The target is the AsnC/Lrp ligand binding domain-containing protein, a transcription regulator from Archaea.

Target sequence: METAYVLVKSEMAHEMEVMSDILKIDAVKEARGTFGLYDIFVKVEAKTSKEVEDTITKQIRQIKNVISTTTLSVIPEQDKD

Starting minibinder sequence: SPFFEKLLRKGFRLIVRDGKKNYRKIMRFLKRMRREYIREAKTASPEVARFLREGVSIYAALEWINEDLHNQ

In silico complex, binder last:
């Protein structure tokens, strides 16, 4: 499983709409509302890095009232065998 | 802000690299930094307080990520 964290900035006063839309996405395993520089912290988990990337680019970033995203990708350690 | 984005990315790389070995030490550092930013924002000018609150959100994100990766 591949994991990325996505920090989302939404249009003012639209944070709940954006949260609702994010939570509908299957690959989103957790989303947490916050304040400050970002409005929503999102955990994305999928089988492949391409599926994670597609979730971010084709679904999360396409949500109405998303201003911007910052993606933090986790690179799994390779087996030594 | 470019400053806080860079801080976030550097903190994330530290968590990925060292978070399993040094979980409690990293968590203590992140919480201390967040608390210091909160404390300083209480007596700062409105503009400086806004900047410091952005820092609070960055350390909060890193705390959440460190905990999430540790519990997997």
């Amino acid at each position: 499983m591949e994991t990325a964290y996505v920090l989302v900035k939404s249009e003012m006063a639209h944070e709940m709409e954006v949260m609702s839309d994010i939570l509908k996405i299957d690959a989103v395993k957790e989303a947490r509302g916050t304040f400050g520089l970002y409005d929503i912290f999102v955990k994305v988990e999928a089988k492949t890095s391409k599926e994670v990337e597609d979730t971010i680019t084709k679904q999360i970033r396409q949500i109405k009232n998303v201003i911007s995203t910052t993606t933090l990708s986790v690179i799994p350690e390779q087996d030594k065998d | 802000s470019p400053f806080f984005e860079k801080l976030l990315r550097k903190g994330f790389r530290l968590i990925v690299r060292d978070g399993k070995k040094n979980y409690r030490k990293i968590m203590r550092f992140l919480k201390r930094m967040r608390r210091e930013y909160i404390r300083e924002a209480k007596t700062a000018s409105p503009e400086v307080a806004r900047f410091l609150r952005e820092g609070v959100s960055i350390y909060a994100a890193l705390e959440w990520i460190n905990e999430d990766l540790h519990n997997q």

Every structure here, and every gain, loss or lack of change in binding, is computed rather than measured.

## Candidate 1

The substitutions W64D+D68L, in the binder's second helix, are predicted to weaken binding greatly. Originally, W64 lies against target Y5, R32 and F41 and hydrogen-bonds to E30, while binder D68 hydrogen-bonds to target Y5 and forms a salt bridge with K43. The candidate cannot be placed reliably on the target, so its contacts are unknown, and neither substitution can be blamed alone.

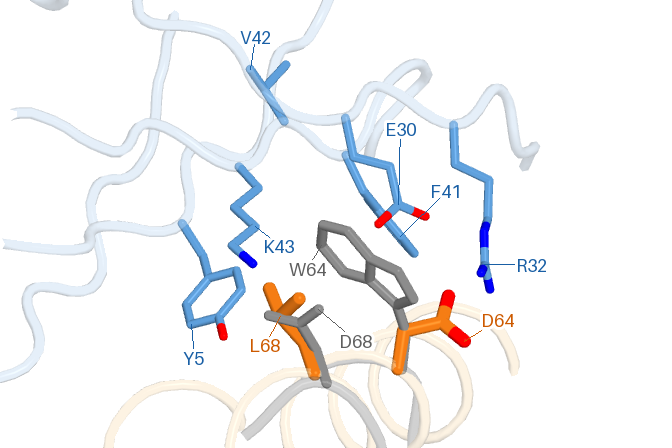
W64D+D68L overlaid on the earlier pose near target Y5, E30, R32, F41 and K43, with old side chains gray, new ones orange and target residues blue. Here and below, any dashes link polar atoms that lie close in one sampled model; the description keeps to bonds found in a majority of the models.

## Candidate 2

L8I, in the first helix, is predicted to leave binding about the same. Isoleucine keeps leucine's contacts with target L7 and L72 but loses Y38, suggesting some latitude in hydrophobic shape. The starting design is retained.

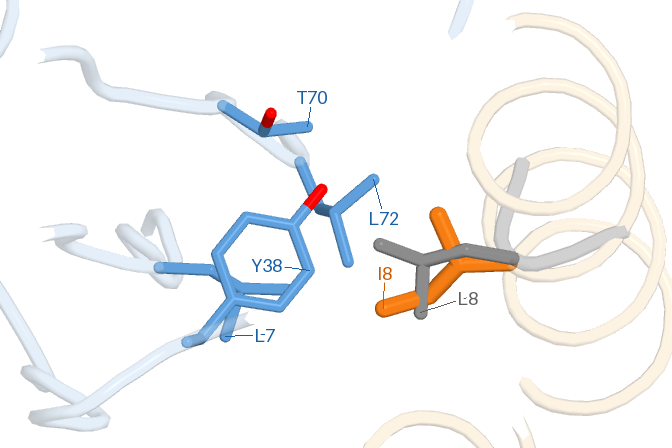
L8I beside target L7, Y38, T70 and L72.

## Candidate 3

With A61I, in the second helix, the design is predicted to bind far better. Alanine reaches only target F41, whereas isoleucine also reaches L7, probably filling a hydrophobic space over the target's strands. Nearby, binder S57 gains a hydrogen bond to the backbone of target F35, and binder I65 now meets target F41. This becomes the best design so far.

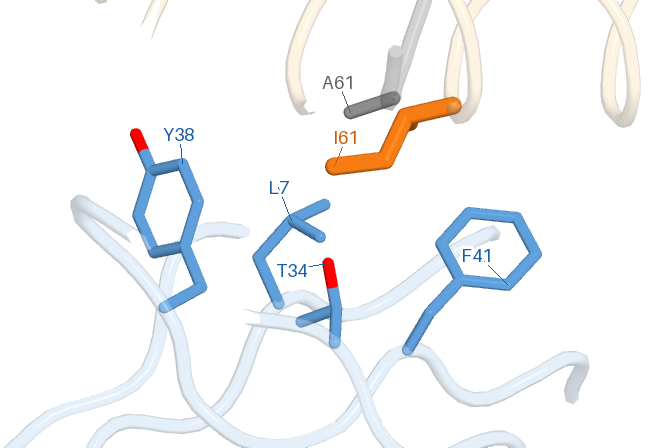
A61I among target L7, T34, Y38 and F41.

## Candidate 4

The predicted effect of W64N is negative. In the best design so far, tryptophan rests against target R32 and F41; asparagine only grazes R32. A small polar amide apparently cannot replace the broad aromatic ring, so W64 stays.

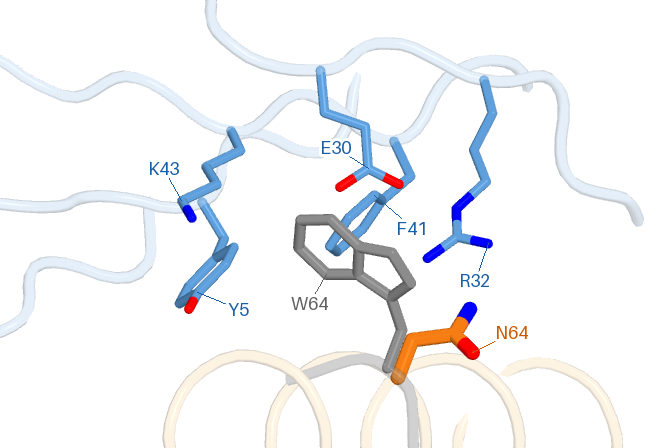
W64N with target Y5, E30, R32, F41 and K43.

## Candidate 5

R53E+E54N, in the second helix, is predicted to strengthen binding. Binder position 54 exchanges packing against target L37 for a hydrogen bond to that loop residue's backbone, while position 53 only brushes target F35 before and after. The new bond may explain the gain, although the substitutions are not tested separately. A salt bridge between binder R13 and target D79 is lost. Both substitutions join A61I in the best design so far.

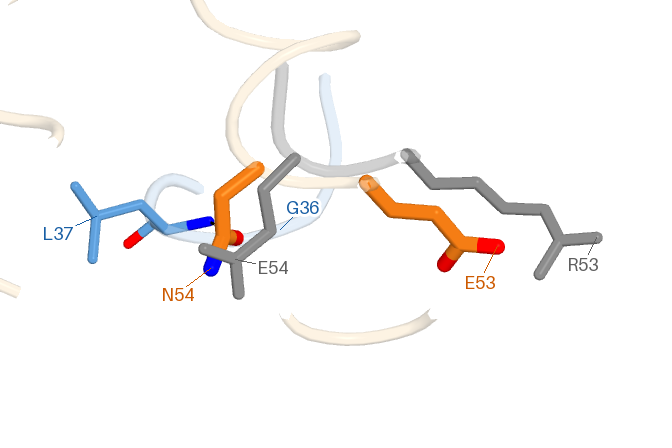
R53E+E54N near target G36 and L37.

## Candidate 6

The V56L candidate is predicted to bind worse. Both side chains contact target F35, but binder S57 loses a hydrogen bond to target T34. The longer leucine may shift the helix against this loop, and added packing elsewhere does not appear to compensate. V56 is kept.

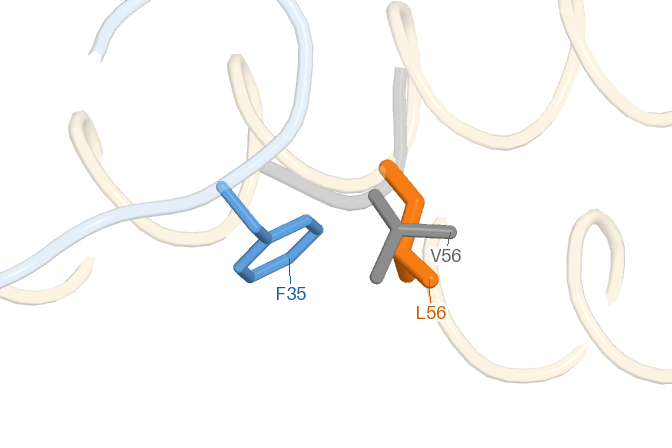
V56L next to target F35.

## Candidate 7

For V56I+I61A, the predicted effect is strongly negative. Binder position 56 still touches target F35, but alanine at 61 loses target L7, and binder S57 loses its hydrogen bonds to target T34 and F35. Undoing the earlier gain at 61 is the likely cause, though V56I may contribute. Neither is adopted.

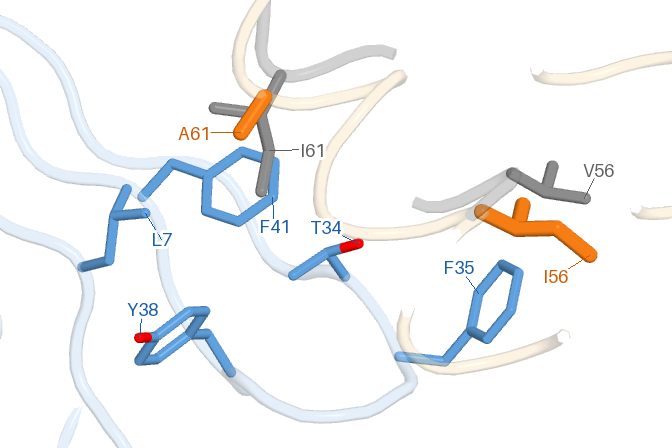
V56I+I61A with target L7, T34, F35, Y38 and F41.

## Candidate 8

F3L+I61A is predicted to weaken binding sharply. Binder position 3 has no stable target contact with either residue. Alanine at 61 again loses target L7, and the hydrogen bonds of binder S57 again disappear. The repetition suggests that I61 both fills space and helps seat the helix against the loop. The pair is set aside.

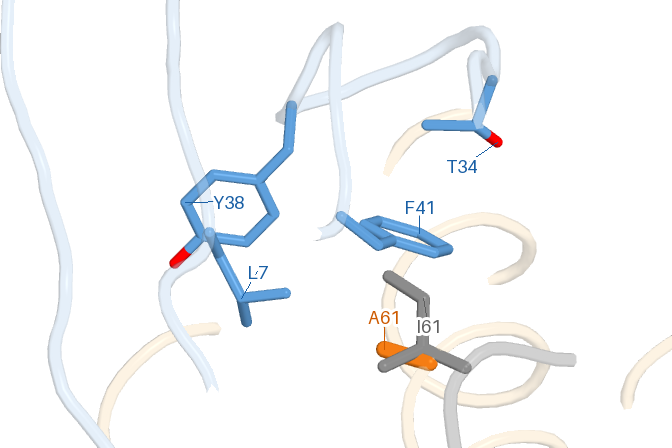
I61A among target L7, T34, Y38 and F41.

## Candidate 9

With R9V+I65M, the design is predicted to bind much worse. Binder R9 hydrogen-bonds to the backbone of target T71 and pairs with D79, whereas valine merely skims target L72. Methionine at 65 retains target Y5 and F41 and adds L72, while binder S57 loses its bond to target T34. Lost polar contacts or crowding by methionine could be responsible, and neither substitution is carried forward.

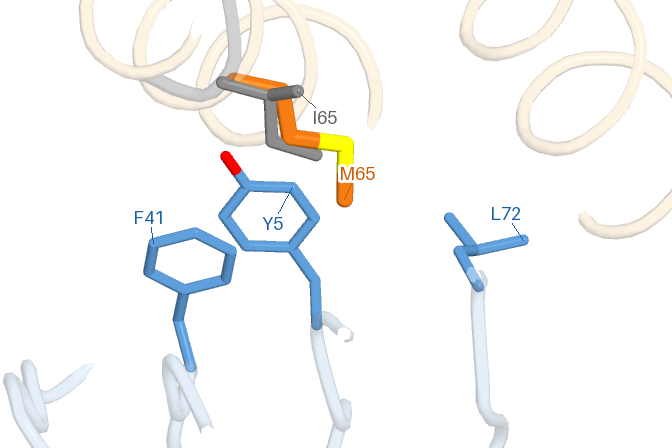
I65M beside target Y5, F41 and L72.

## Candidate 10

F12H, in the first helix, has a negative predicted effect. Phenylalanine covers target Y5, L72, S73 and V74. Histidine gains a hydrogen bond to the S73 backbone but loses Y5 and V74, and binder R9 loses its bond to target T71. Hydrophobic coverage seems worth more here than the new bond, so F12 remains.

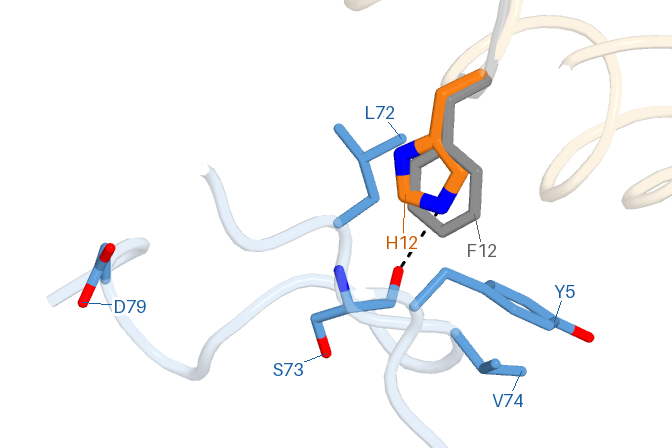
F12H with target Y5, L72, S73 and V74.

## Candidate 11

The predicted effect of Y23P is neutral. Neither residue at this first-helix position makes lasting contact with the target. Binder S1, F4 and N54 gain contact with target L37, without evident benefit. Proline usually disturbs helices, and the contacts do not explain why it is tolerated. It is not adopted.

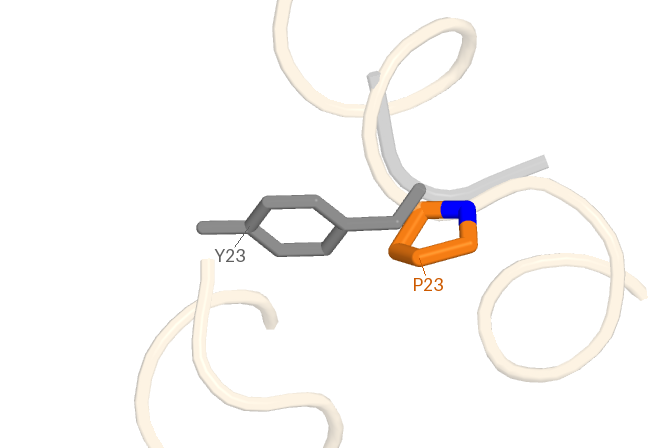
Y23P, with no target residue near enough to draw.

## Candidate 12

F12V+S57D is predicted to bind far worse. Of phenylalanine's target partners, valine keeps only L72. Aspartate loses serine's hydrogen bonds to target T34 and F35 and scarcely meets the loop, and binder L8 and N54 lose contacts too. Both helices appear to loosen their hold, so the loss cannot be assigned to one substitution. Both are dropped.

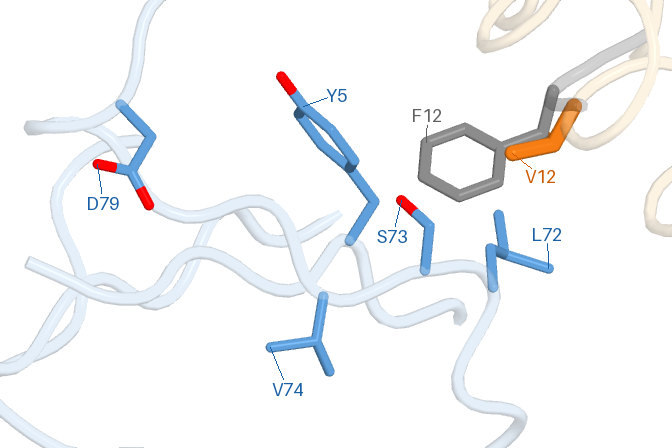
F12V with target Y5, L72, S73 and V74.

## Candidate 13

S57I is predicted to weaken binding greatly. Serine hydrogen-bonds to target T34 and the F35 backbone; isoleucine, bulkier and without a hydroxyl, only brushes the loop. Binder N54 also loses its bond to target L37, and binder I58 loses target Y38. As the aspartate pair also suggests, this site seems to need a small, uncharged hydrogen-bonding residue. S57 stays.

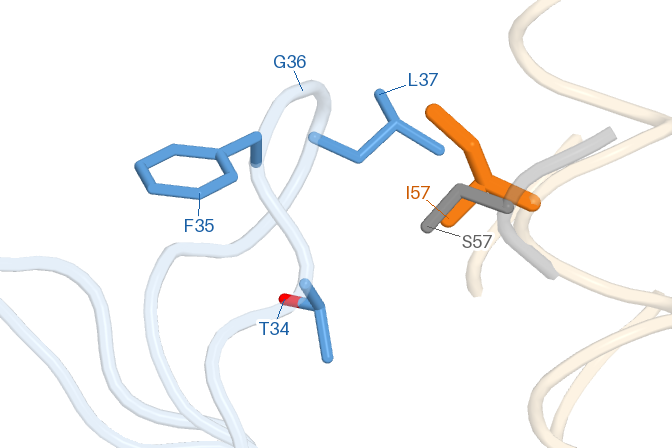
S57I beside target T34, F35, G36 and L37.

## Candidate 14

For I61L, the predicted effect is negative. Leucine meets target L7 and F41 just as isoleucine does, but binder I58 loses contact with target Y38. Since the side chains are isomers, branching and fit probably matter as well as hydrophobic bulk. I61 is retained.

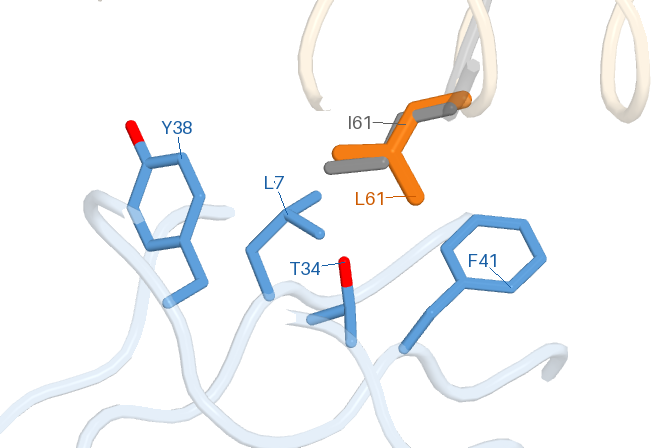
I61L among target L7, T34, Y38 and F41.

## Candidate 15

E53Q is predicted to bind about as well as the best design so far. Both residues make only glancing contact with target F35. The negative charge therefore seems dispensable, which suggests that the gain from R53E+E54N comes from adding N54 or removing R53. E53 remains.

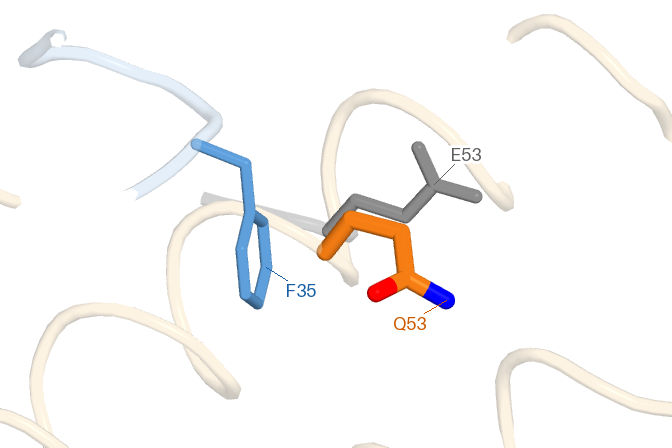
E53Q near target F35.

## Candidate 16

R9Y leaves predicted binding essentially unchanged. Tyrosine gives up arginine's hydrogen bond to target T71 and salt bridge with D79, and instead lies against T70 and L72. Aromatic packing may offset the lost polar contacts in a way the smaller valine could not. R9 is kept.

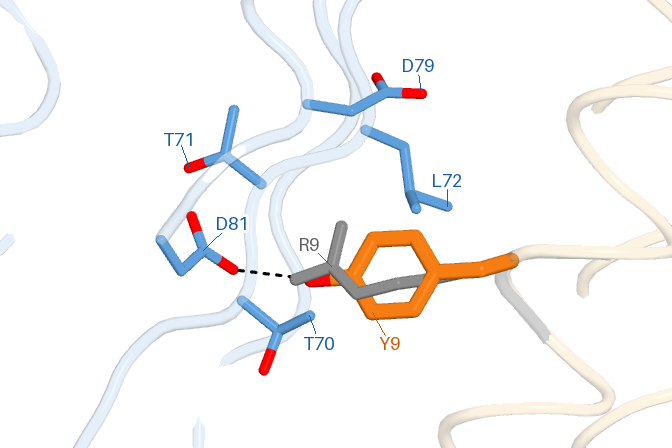
R9Y with target T70, T71, L72 and D79.

## The resulting design

The best design overall carries R53E+E54N+A61I and is predicted to bind far better than the start, with a confidently modelled interface.

Final sequence: SPFFEKLLRKGFRLIVRDGKKNYRKIMRFLKRMRREYIREAKTASPEVARFLENGVSIYAILEWINEDLHNQ

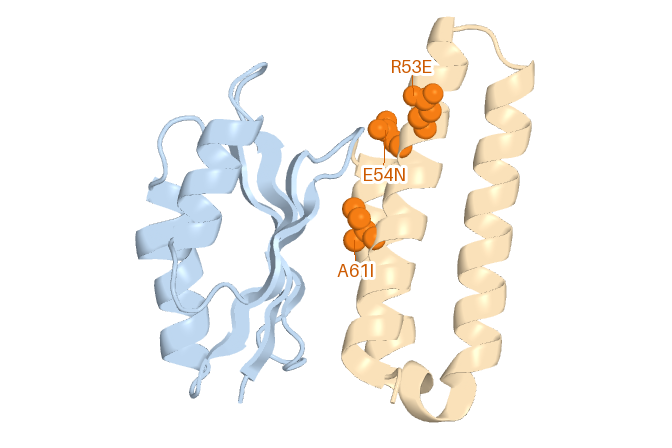
The final complex, with the target pale blue, the binder pale orange and the R53E+E54N+A61I side chains as orange spheres.

The predictions favor a binder that covers the target's strands with well-fitted hydrophobic side chains. Isoleucine at 61 reaches target L7 and F41, phenylalanine at 12 spans target Y5 and L72 to V74, and tryptophan at 64 rests on target R32 and F41. Along the target loop from T34 to L37, they favor compact hydrogen-bonding residues: serine at 57 and probably asparagine at 54, with valine at 56. Binder D68 supplies polar contacts to target Y5 and K43, though its contribution is not isolated.

There is more freedom at binder position 8 (leucine or isoleucine), 9 (arginine or tyrosine) and 53 (glutamate or glutamine). The predictions argue against alanine or leucine at 61, smaller or more polar residues at 12 and 64, leucine at 56, and bulk, or probably negative charge, at 57.